# Mutating a minibinder against holo-[acyl-carrier-protein] synthase

The target was holo-[acyl-carrier-protein] synthase from Clostridia.

Target sequence: MEIFVGTDIMEVERIKKILEKRPHFLERIFTEKEREFLRKKKNPWPHLAGFFSAKESVSKVLGTGIRGFSWQDIEIIHNEYGKPEVVLKGKAKAIAAEKGIKEIKLSISHTSDYAMSVAIAVGGENS

Starting binder: MTREEHRADAEEFIRLVMELIEDASPARQLLIFNLWFEFAMEDYDRSDNPELSKAVAYEAYRKARRRIMRALRREQRRQRRRRQ

In silico complex, binder last:
């Protein structure tokens, strides 16, 4: 059994500055479901930073050496109770399988100024 | 836009990305920096002067990448010394 952990914290303003200058990058980083979620928010920036932080945390669980990694390969969705869940696609899904990871647990928090996330997975040994 | 205006724009974008990733390890900085730069190159295909925009962006990219690579090499040397 092996435990994988990824954490991330970021200032909301840092990602906001980039995306305000280059707004079409939203479509390259976030999936349609993630963008739909953000459109419903009065102030989407802390939530957006939370999603980006979550993608960073998940990518750390999968490893820093991923080639061909795309932020869209890591999709954050919310269940009916508002709990974030991770859906892996493409190469991210393949890497998770190689590591014996069946699911990744995620928690996201933010203020108006900061967002953070924690991703945890179990893998390595076959269960 | 002039050449200097294109350069300033590319340098500002790179500065913002470097700020975003400043707390990451050098290896992770390189990975994330390259992903953001790929987006920028696609964006410059739609600029008023793609060839100029890309040329000046590559100049700024190489400079930033060299800084990341130097940090990575320093970390690798430290790891070797700790093992001796």

All structures and binding outcomes here came from computational prediction, and none was measured.

## Step 1: Phe13Arg and Asp43Thr

Phe13, in the binder's first helix, lay against target Arg22 and Phe25. Asp43, in the second, formed a salt bridge with target Arg22, hydrogen-bonded to His24 and touched Phe25. With arginine and threonine in their places, the variant was a far poorer predicted binder and could not be placed reliably on the target. Adding a positive charge near Arg22 while removing one of its acidic partners probably created repulsion.

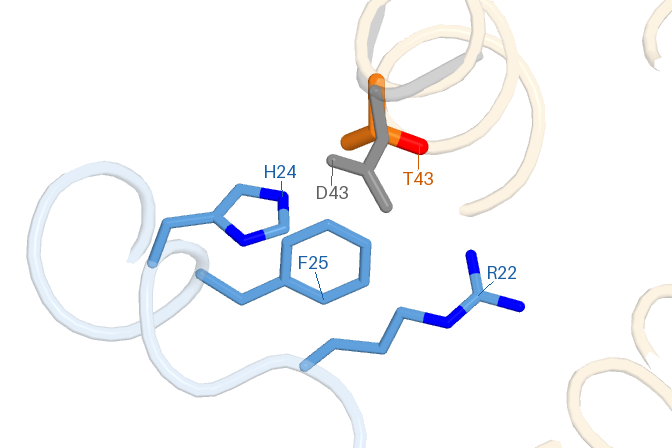
Asp43Thr overlaid on the baseline pose, with the old side chain in gray, the new one in orange, and target Arg22, His24 and Phe25 in blue. The close-ups each come from a single predicted structure, whose polar contacts are dashed; the text counts only contacts that most of the models share.

## Step 2: Phe13Tyr and Arg28Tyr

Phe13 gained a hydroxyl beside target Arg22 and Phe25. Tyrosine also replaced binder Arg28 in helix 2, which had paired with target Glu56, hydrogen-bonded to Ser59 and rested against Lys60. This design was expected to be a much weaker binder, and its docking was uncertain. Either the lost salt bridge or a poorly accommodated hydroxyl could have been responsible.

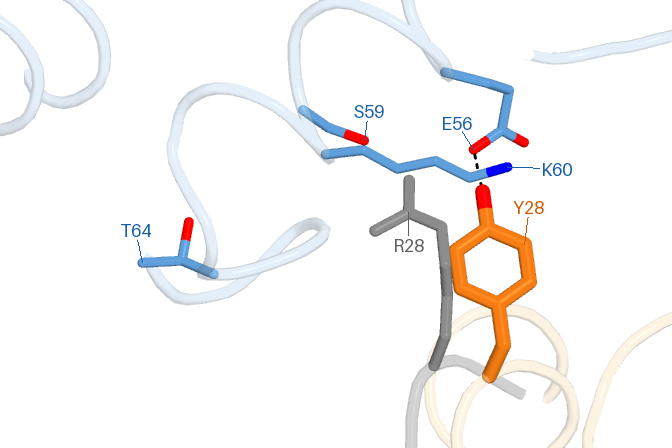
Binder Arg28Tyr beside target Glu56, Ser59, Lys60 and Thr64.

## Step 3: Ala40Asn and Asp43Gln

In helix 2, Ala40 only grazed target Arg22 and Phe25, while Asp43 held Arg22 and His24. Turning both into amides gave a far poorer predicted binder.

Asn40 hydrogen-bonded to Arg22, but Gln43 merely leaned on Arg22 and His24. Binder Tyr44 also lost its hydrogen bond to Arg22, and Leu35 its contact with target Phe69. Neutral amides apparently could not stand in for a carboxylate here.

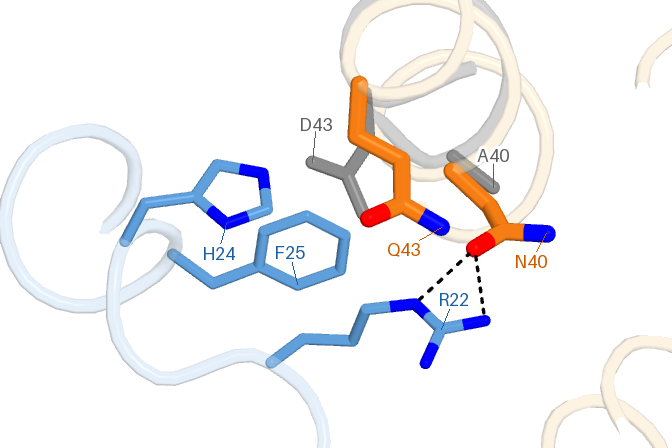
Asp43Gln and Ala40Asn with target Arg22, His24 and Phe25.

## Step 4: Leu16Glu and Phe39Asp

Acids replaced Leu16, which met target Lys17 and Ile18 from helix 1, and Phe39, which sat among target Phe25, Arg28, Ile29 and Trp71 from helix 2. The result was expected to be a far weaker binder, and no dependable complex emerged. Despite the basic residues nearby, stripping water from carboxylates against these largely nonpolar surfaces was probably too costly.

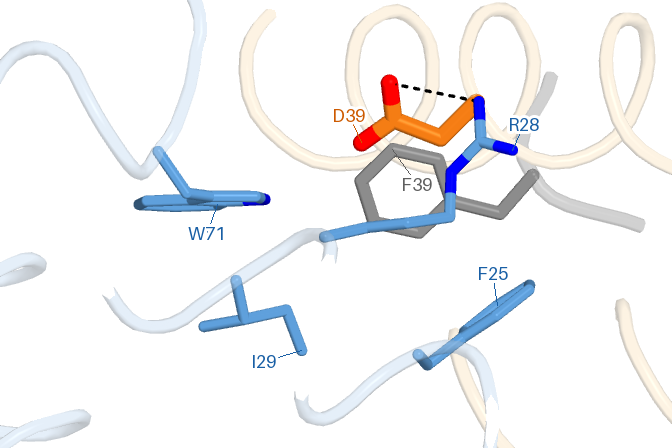
Phe39Asp among target Phe25, Arg28, Ile29 and Trp71.

## Step 5: Glu12Trp and Leu31Val

Glu12 in helix 1 lay along target Lys21 and paired with its charge, while Leu31 in helix 2 just reached target Thr64 and Ile66. Mutating both produced a poorer predicted binder. Trp12 still touched Lys21 and Val31 settled against Ile66, but binder Glu19 lost its packing against target Arg14. The new contacts seemingly did not repay the missing salt bridge.

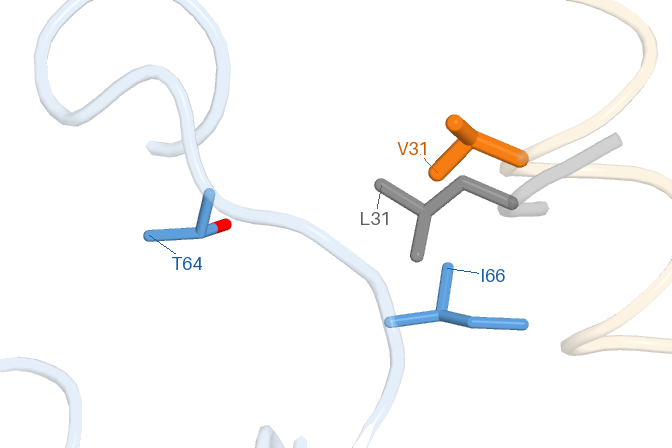
Leu31Val next to target Thr64 and Ile66.

## Step 6: Ile32Asn and Asp43Glu

Ile32, touching target Trp71 from helix 2, became polar. Asp43, the partner of target Arg22 and His24, grew by a methylene. The variant was a better predicted binder and became the baseline.

Asn32 stayed against Trp71 and added a hydrogen bond to target Glu56, while Glu43 kept only the Arg22 salt bridge. An amide may have suited the border between an aromatic ring and an acid, although neither mutation was tested alone.

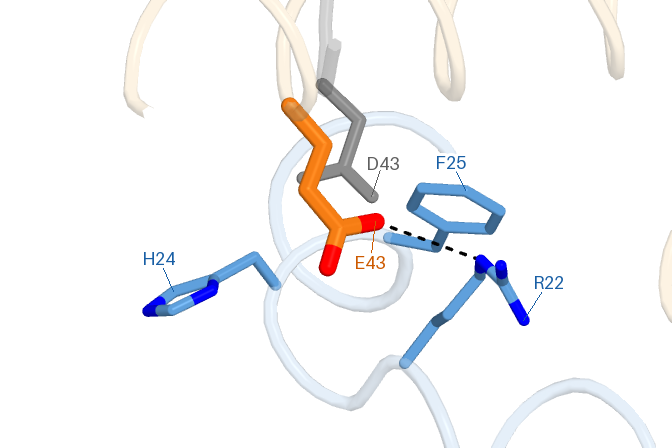
Asp43Glu facing target Arg22, His24 and Phe25.

## Step 7: Asp9Tyr and Phe39Leu

Asp9 in helix 1 formed a salt bridge with target Arg22, and Phe39 occupied the target patch of Phe25, Arg28, Ile29 and Trp71. With tyrosine and leucine there, the design was expected to be a stronger binder, and both mutations were carried forward.

Tyr9 hydrogen-bonded to Arg22, and Leu39 retained the ring's partners. Binder Glu43 traded its salt bridge for a hydrogen bond to target His24, and Glu12 let go of target Lys21. Leucine may have fitted the patch more comfortably, but the contacts gave no clear explanation.

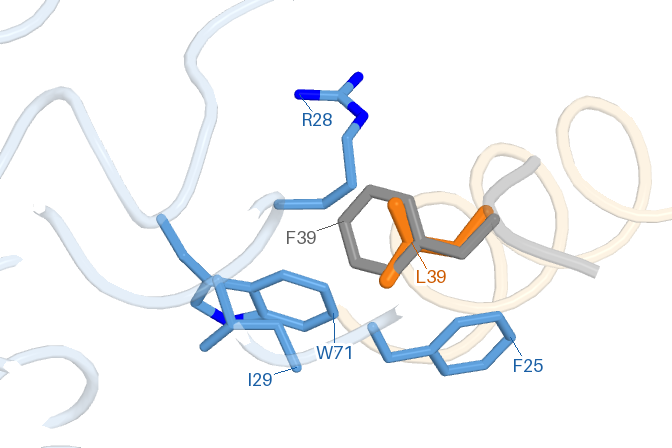
Phe39Leu against target Phe25, Arg28, Ile29 and Trp71.

## Step 8: Leu39Trp and Glu42Phe

Large aromatics replaced Leu39 in that same patch and Glu42, which paired with target Arg28 from one turn further along. A much poorer predicted binder resulted, with no trustworthy binding geometry. Crowding by tryptophan and loss of the salt bridge were both plausible causes.

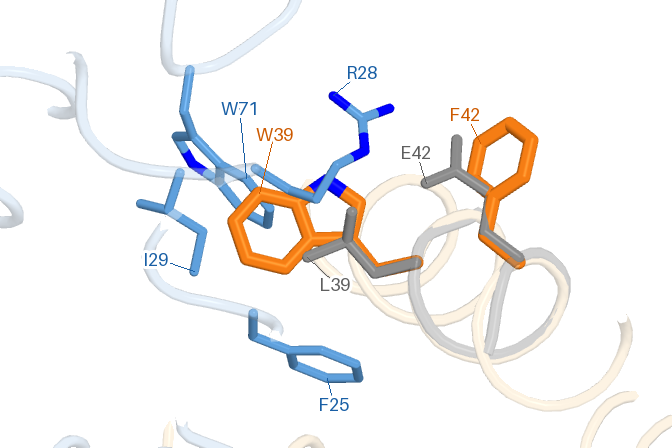
Leu39Trp and Glu42Phe overlaid on the baseline pose, with target Phe25, Arg28, Ile29 and Trp71.

## Step 9: Tyr9Glu and Val17Met

Both sites lay in helix 1, where Tyr9 hydrogen-bonded to target Arg22 and Val17 brushed target Ile18. The double mutant was expected to be a weaker binder. Glu9 found no lasting partner, Met17 hardly reached Ile18, and binder Glu43 lost its hydrogen bond to target His24. The lost polar contacts may have mattered, though either mutation could have caused their loss.

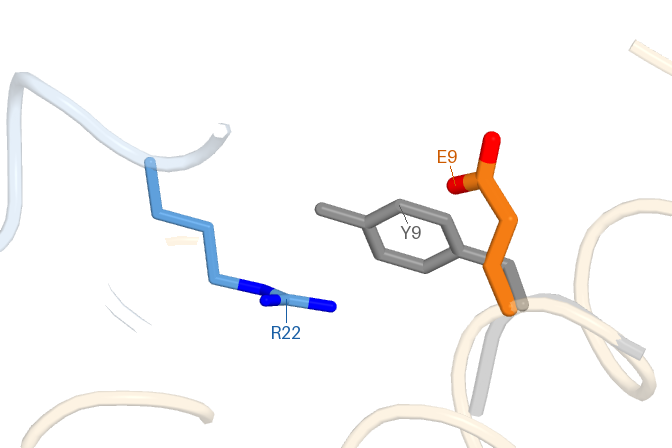
Tyr9Glu near target Arg22.

## Step 10: Tyr9Phe, Leu20Glu and Glu22Arg

Tyr9, hydrogen-bonded to target Arg22, lost its hydroxyl. Late in helix 1, an acid replaced Leu20, which covered target Arg14, Ile15 and Ile18, and a base replaced Glu22, which paired with Arg14. This was a far poorer predicted binder, and its position on the target was unresolved. A charge against the isoleucines and an arginine facing Arg14 were both likely liabilities.

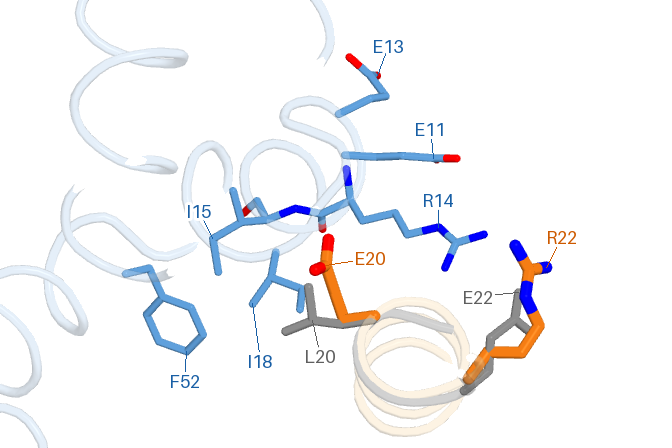
Leu20Glu and Glu22Arg overlaid on the baseline pose, with target Glu11, Glu13, Arg14, Ile15, Ile18 and Phe52.

## Step 11: Leu16Gln and Glu19Tyr

Leu16 rested on target Lys17 and Ile18. Nearby Glu19 paired with Lys17 and met target Arg14 through packing and a backbone hydrogen bond. After both mutations, predicted binding was essentially unchanged, and the baseline stood.

Gln16 kept Ile18 and hydrogen-bonded to target Arg22, while Tyr19 preserved the Arg14 contacts. These interactions may have offset the loss of Lys17.

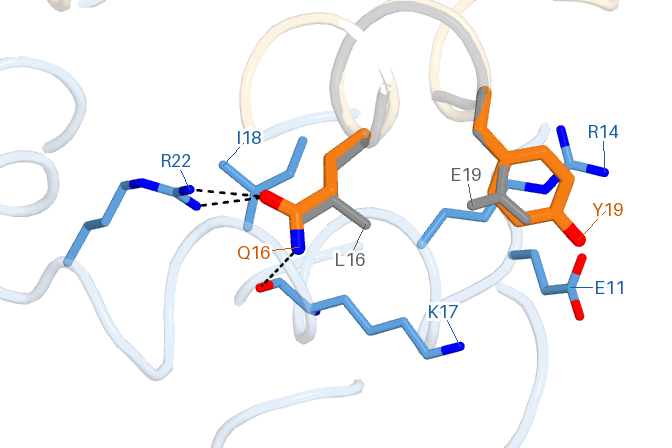
Leu16Gln and Glu19Tyr with target Glu11, Arg14, Lys17, Ile18 and Arg22.

## Step 12: Leu20Met, Asp23Leu and Leu39Ile

Leu20 covered target Arg14, Ile15 and Ile18, Asp23 paired with Arg14 from the binder's loop, and Leu39 filled the patch beside target Trp71. Changing all three made a poorer predicted binder.

Met20 additionally reached target Met10, but Leu23 had no stable contact and Ile39 no longer touched Trp71. Binder Trp36 lost target Ile15, and Glu43 lost target His24. The missing charge and isoleucine's different branching probably outweighed methionine's longer reach.

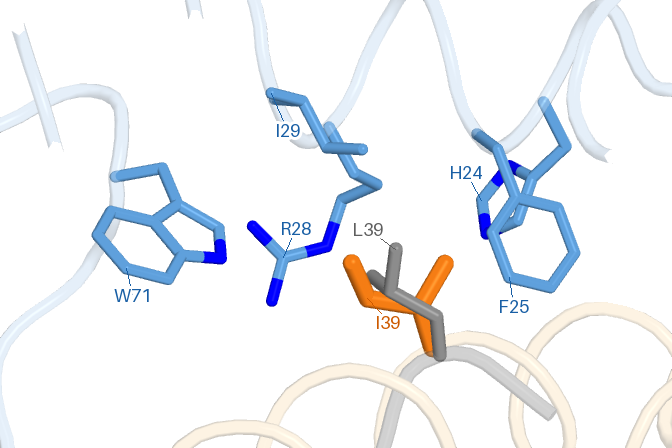
Leu39Ile among target His24, Phe25, Arg28, Ile29 and Trp71.

## Step 13: Tyr9Glu, Ala40Leu and Arg67Ile

Tyr9 hydrogen-bonded to target Arg22, Ala40 skimmed target Phe25, and Arg67 in helix 3 had no persistent target contact. The triple mutant was expected to be a stronger binder and took over as the baseline.

Glu9 and Glu43 both formed salt bridges with Arg22, and binder Glu12 regained target Lys21. Leu40 lightly touched Arg22 and Phe25, while Ile67 stayed unengaged. Since Tyr9Glu had also appeared in step 9, its context evidently mattered. Leu40 might have helped position Arg22, but that was not isolated.

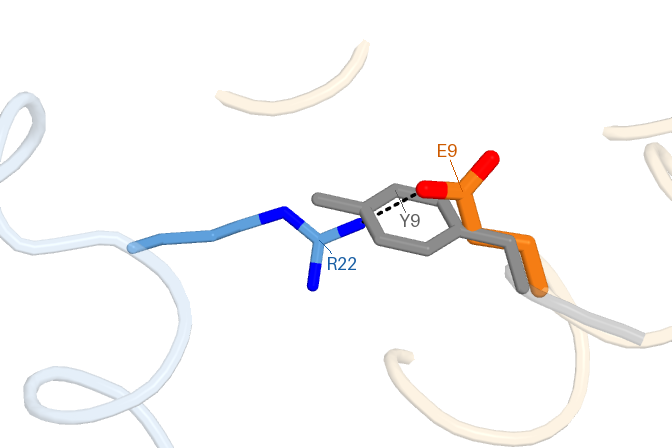
Tyr9Glu alongside target Arg22.

## Step 14: Glu9Asp, Trp36Phe and Val56Phe

Glu9 paired with target Arg22, and Val56 in helix 3 lacked a steady target partner. Trp36 in helix 2 spanned target Ile18, Leu19, Phe25, Ile29, Phe52 and Trp71. The variant was a poorer predicted binder.

Phe36 fell short of Ile18, Leu19 and Phe25. Asp9 paired with both target Lys21 and Arg22, and Phe56 remained unengaged, so the smaller ring at position 36 was the likeliest cause.

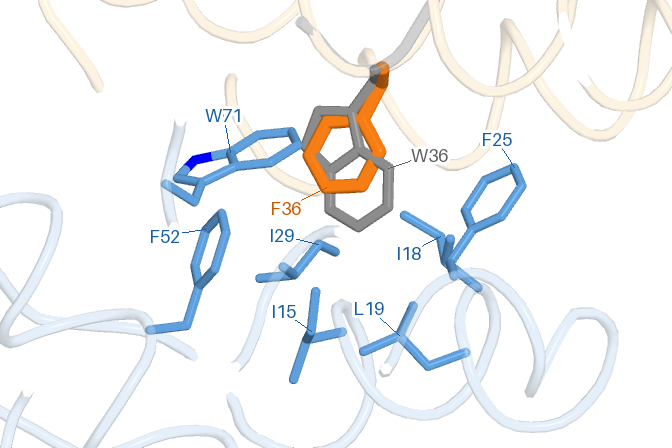
Trp36Phe surrounded by target Ile15, Ile18, Leu19, Phe25, Ile29, Phe52 and Trp71.

## Step 15: Arg28Tyr and Leu39Trp

Binder Arg28 engaged target Glu56, Ser59 and Lys60, and Leu39 touched target Phe25, Arg28, Ile29 and Trp71. With aromatics at both sites, the design was expected to be a weaker binder.

Tyr28 hydrogen-bonded to Glu56 and reached target Ile66, but offered no salt bridge. Trp39 missed Trp71, as did binder Leu35, and Asn32 lost its bond to Glu56. The bulky rings may have shifted helix 2, at a cost that extra packing by binder Leu20 and Trp36 did not cover.

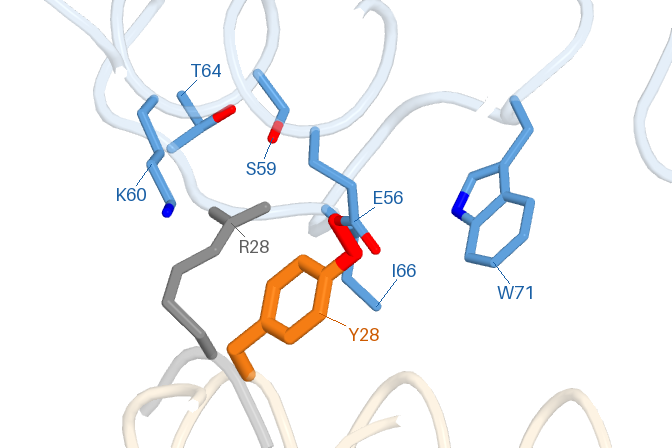
Binder Arg28Tyr with target Glu56, Ser59, Lys60, Thr64, Ile66 and Trp71.

## Step 16: Val17Phe and Leu40Val

Both binder residues made only glancing contacts, Val17 with target Ile18 and Leu40 with target Arg22 and Phe25. Replacing them gave a far poorer predicted binder.

Phe17 pressed against Ile18, and Val40 grazed only Phe25. Binder Glu12 lost its salt bridge, and Glu43 its packing against Arg22. These modest changes did not explain so large a drop, although bulk at position 17 had also accompanied the decline in step 9.

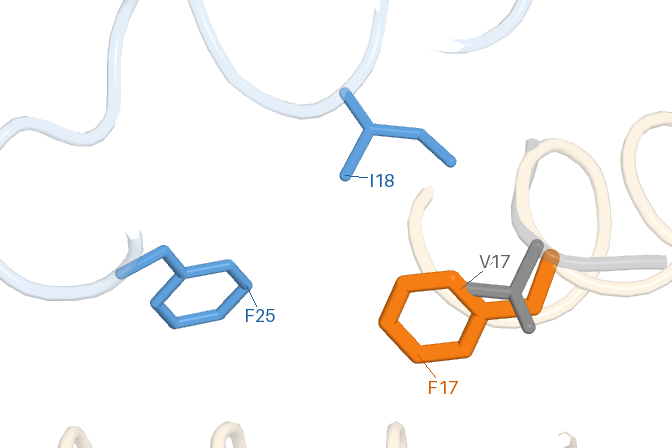
Val17Phe beside target Ile18 and Phe25.

## The final design and what the target wants

The step 13 design was the best overall and a far better predicted binder than the start. It carried Asp9Glu, Ile32Asn, Phe39Leu, Ala40Leu, Asp43Glu and Arg67Ile.

Final binder: MTREEHRAEAEEFIRLVMELIEDASPARQLLNFNLWFELLMEEYDRSDNPELSKAVAYEAYRKARRIIMRALRREQRRQRRRRQ

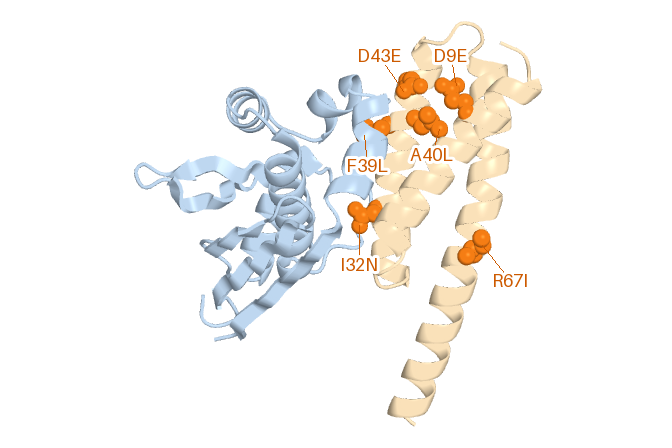
The final complex, with the target in pale blue, the binder in pale orange and the side chains that differ from the start as orange spheres.

Because mutations always came in groups, preferences at single positions remained inferences. The predictions favored a nonpolar binder core, with tryptophan at 36 and leucine at 39 against target Phe25, Ile29 and Trp71, supported by binder Phe13, Leu20 and Leu35. Positions 16 and 19 tolerated glutamine and tyrosine together.

Around that core, they favored complementary charges: binder acids at 9 and 43 for target Arg22, at 12 for Lys21, at 22 and 23 for Arg14, and at 42 for target Arg28. Target Glu56 was best served by binder Arg28 and Asn32.

The changes to avoid, judging by predicted binding, were charges at 13, 16, 20 or 39, a smaller ring at 36, tryptophan at 39, tyrosine at 28, larger side chains at 17, asparagine or valine at 40, and a neutral residue at 43.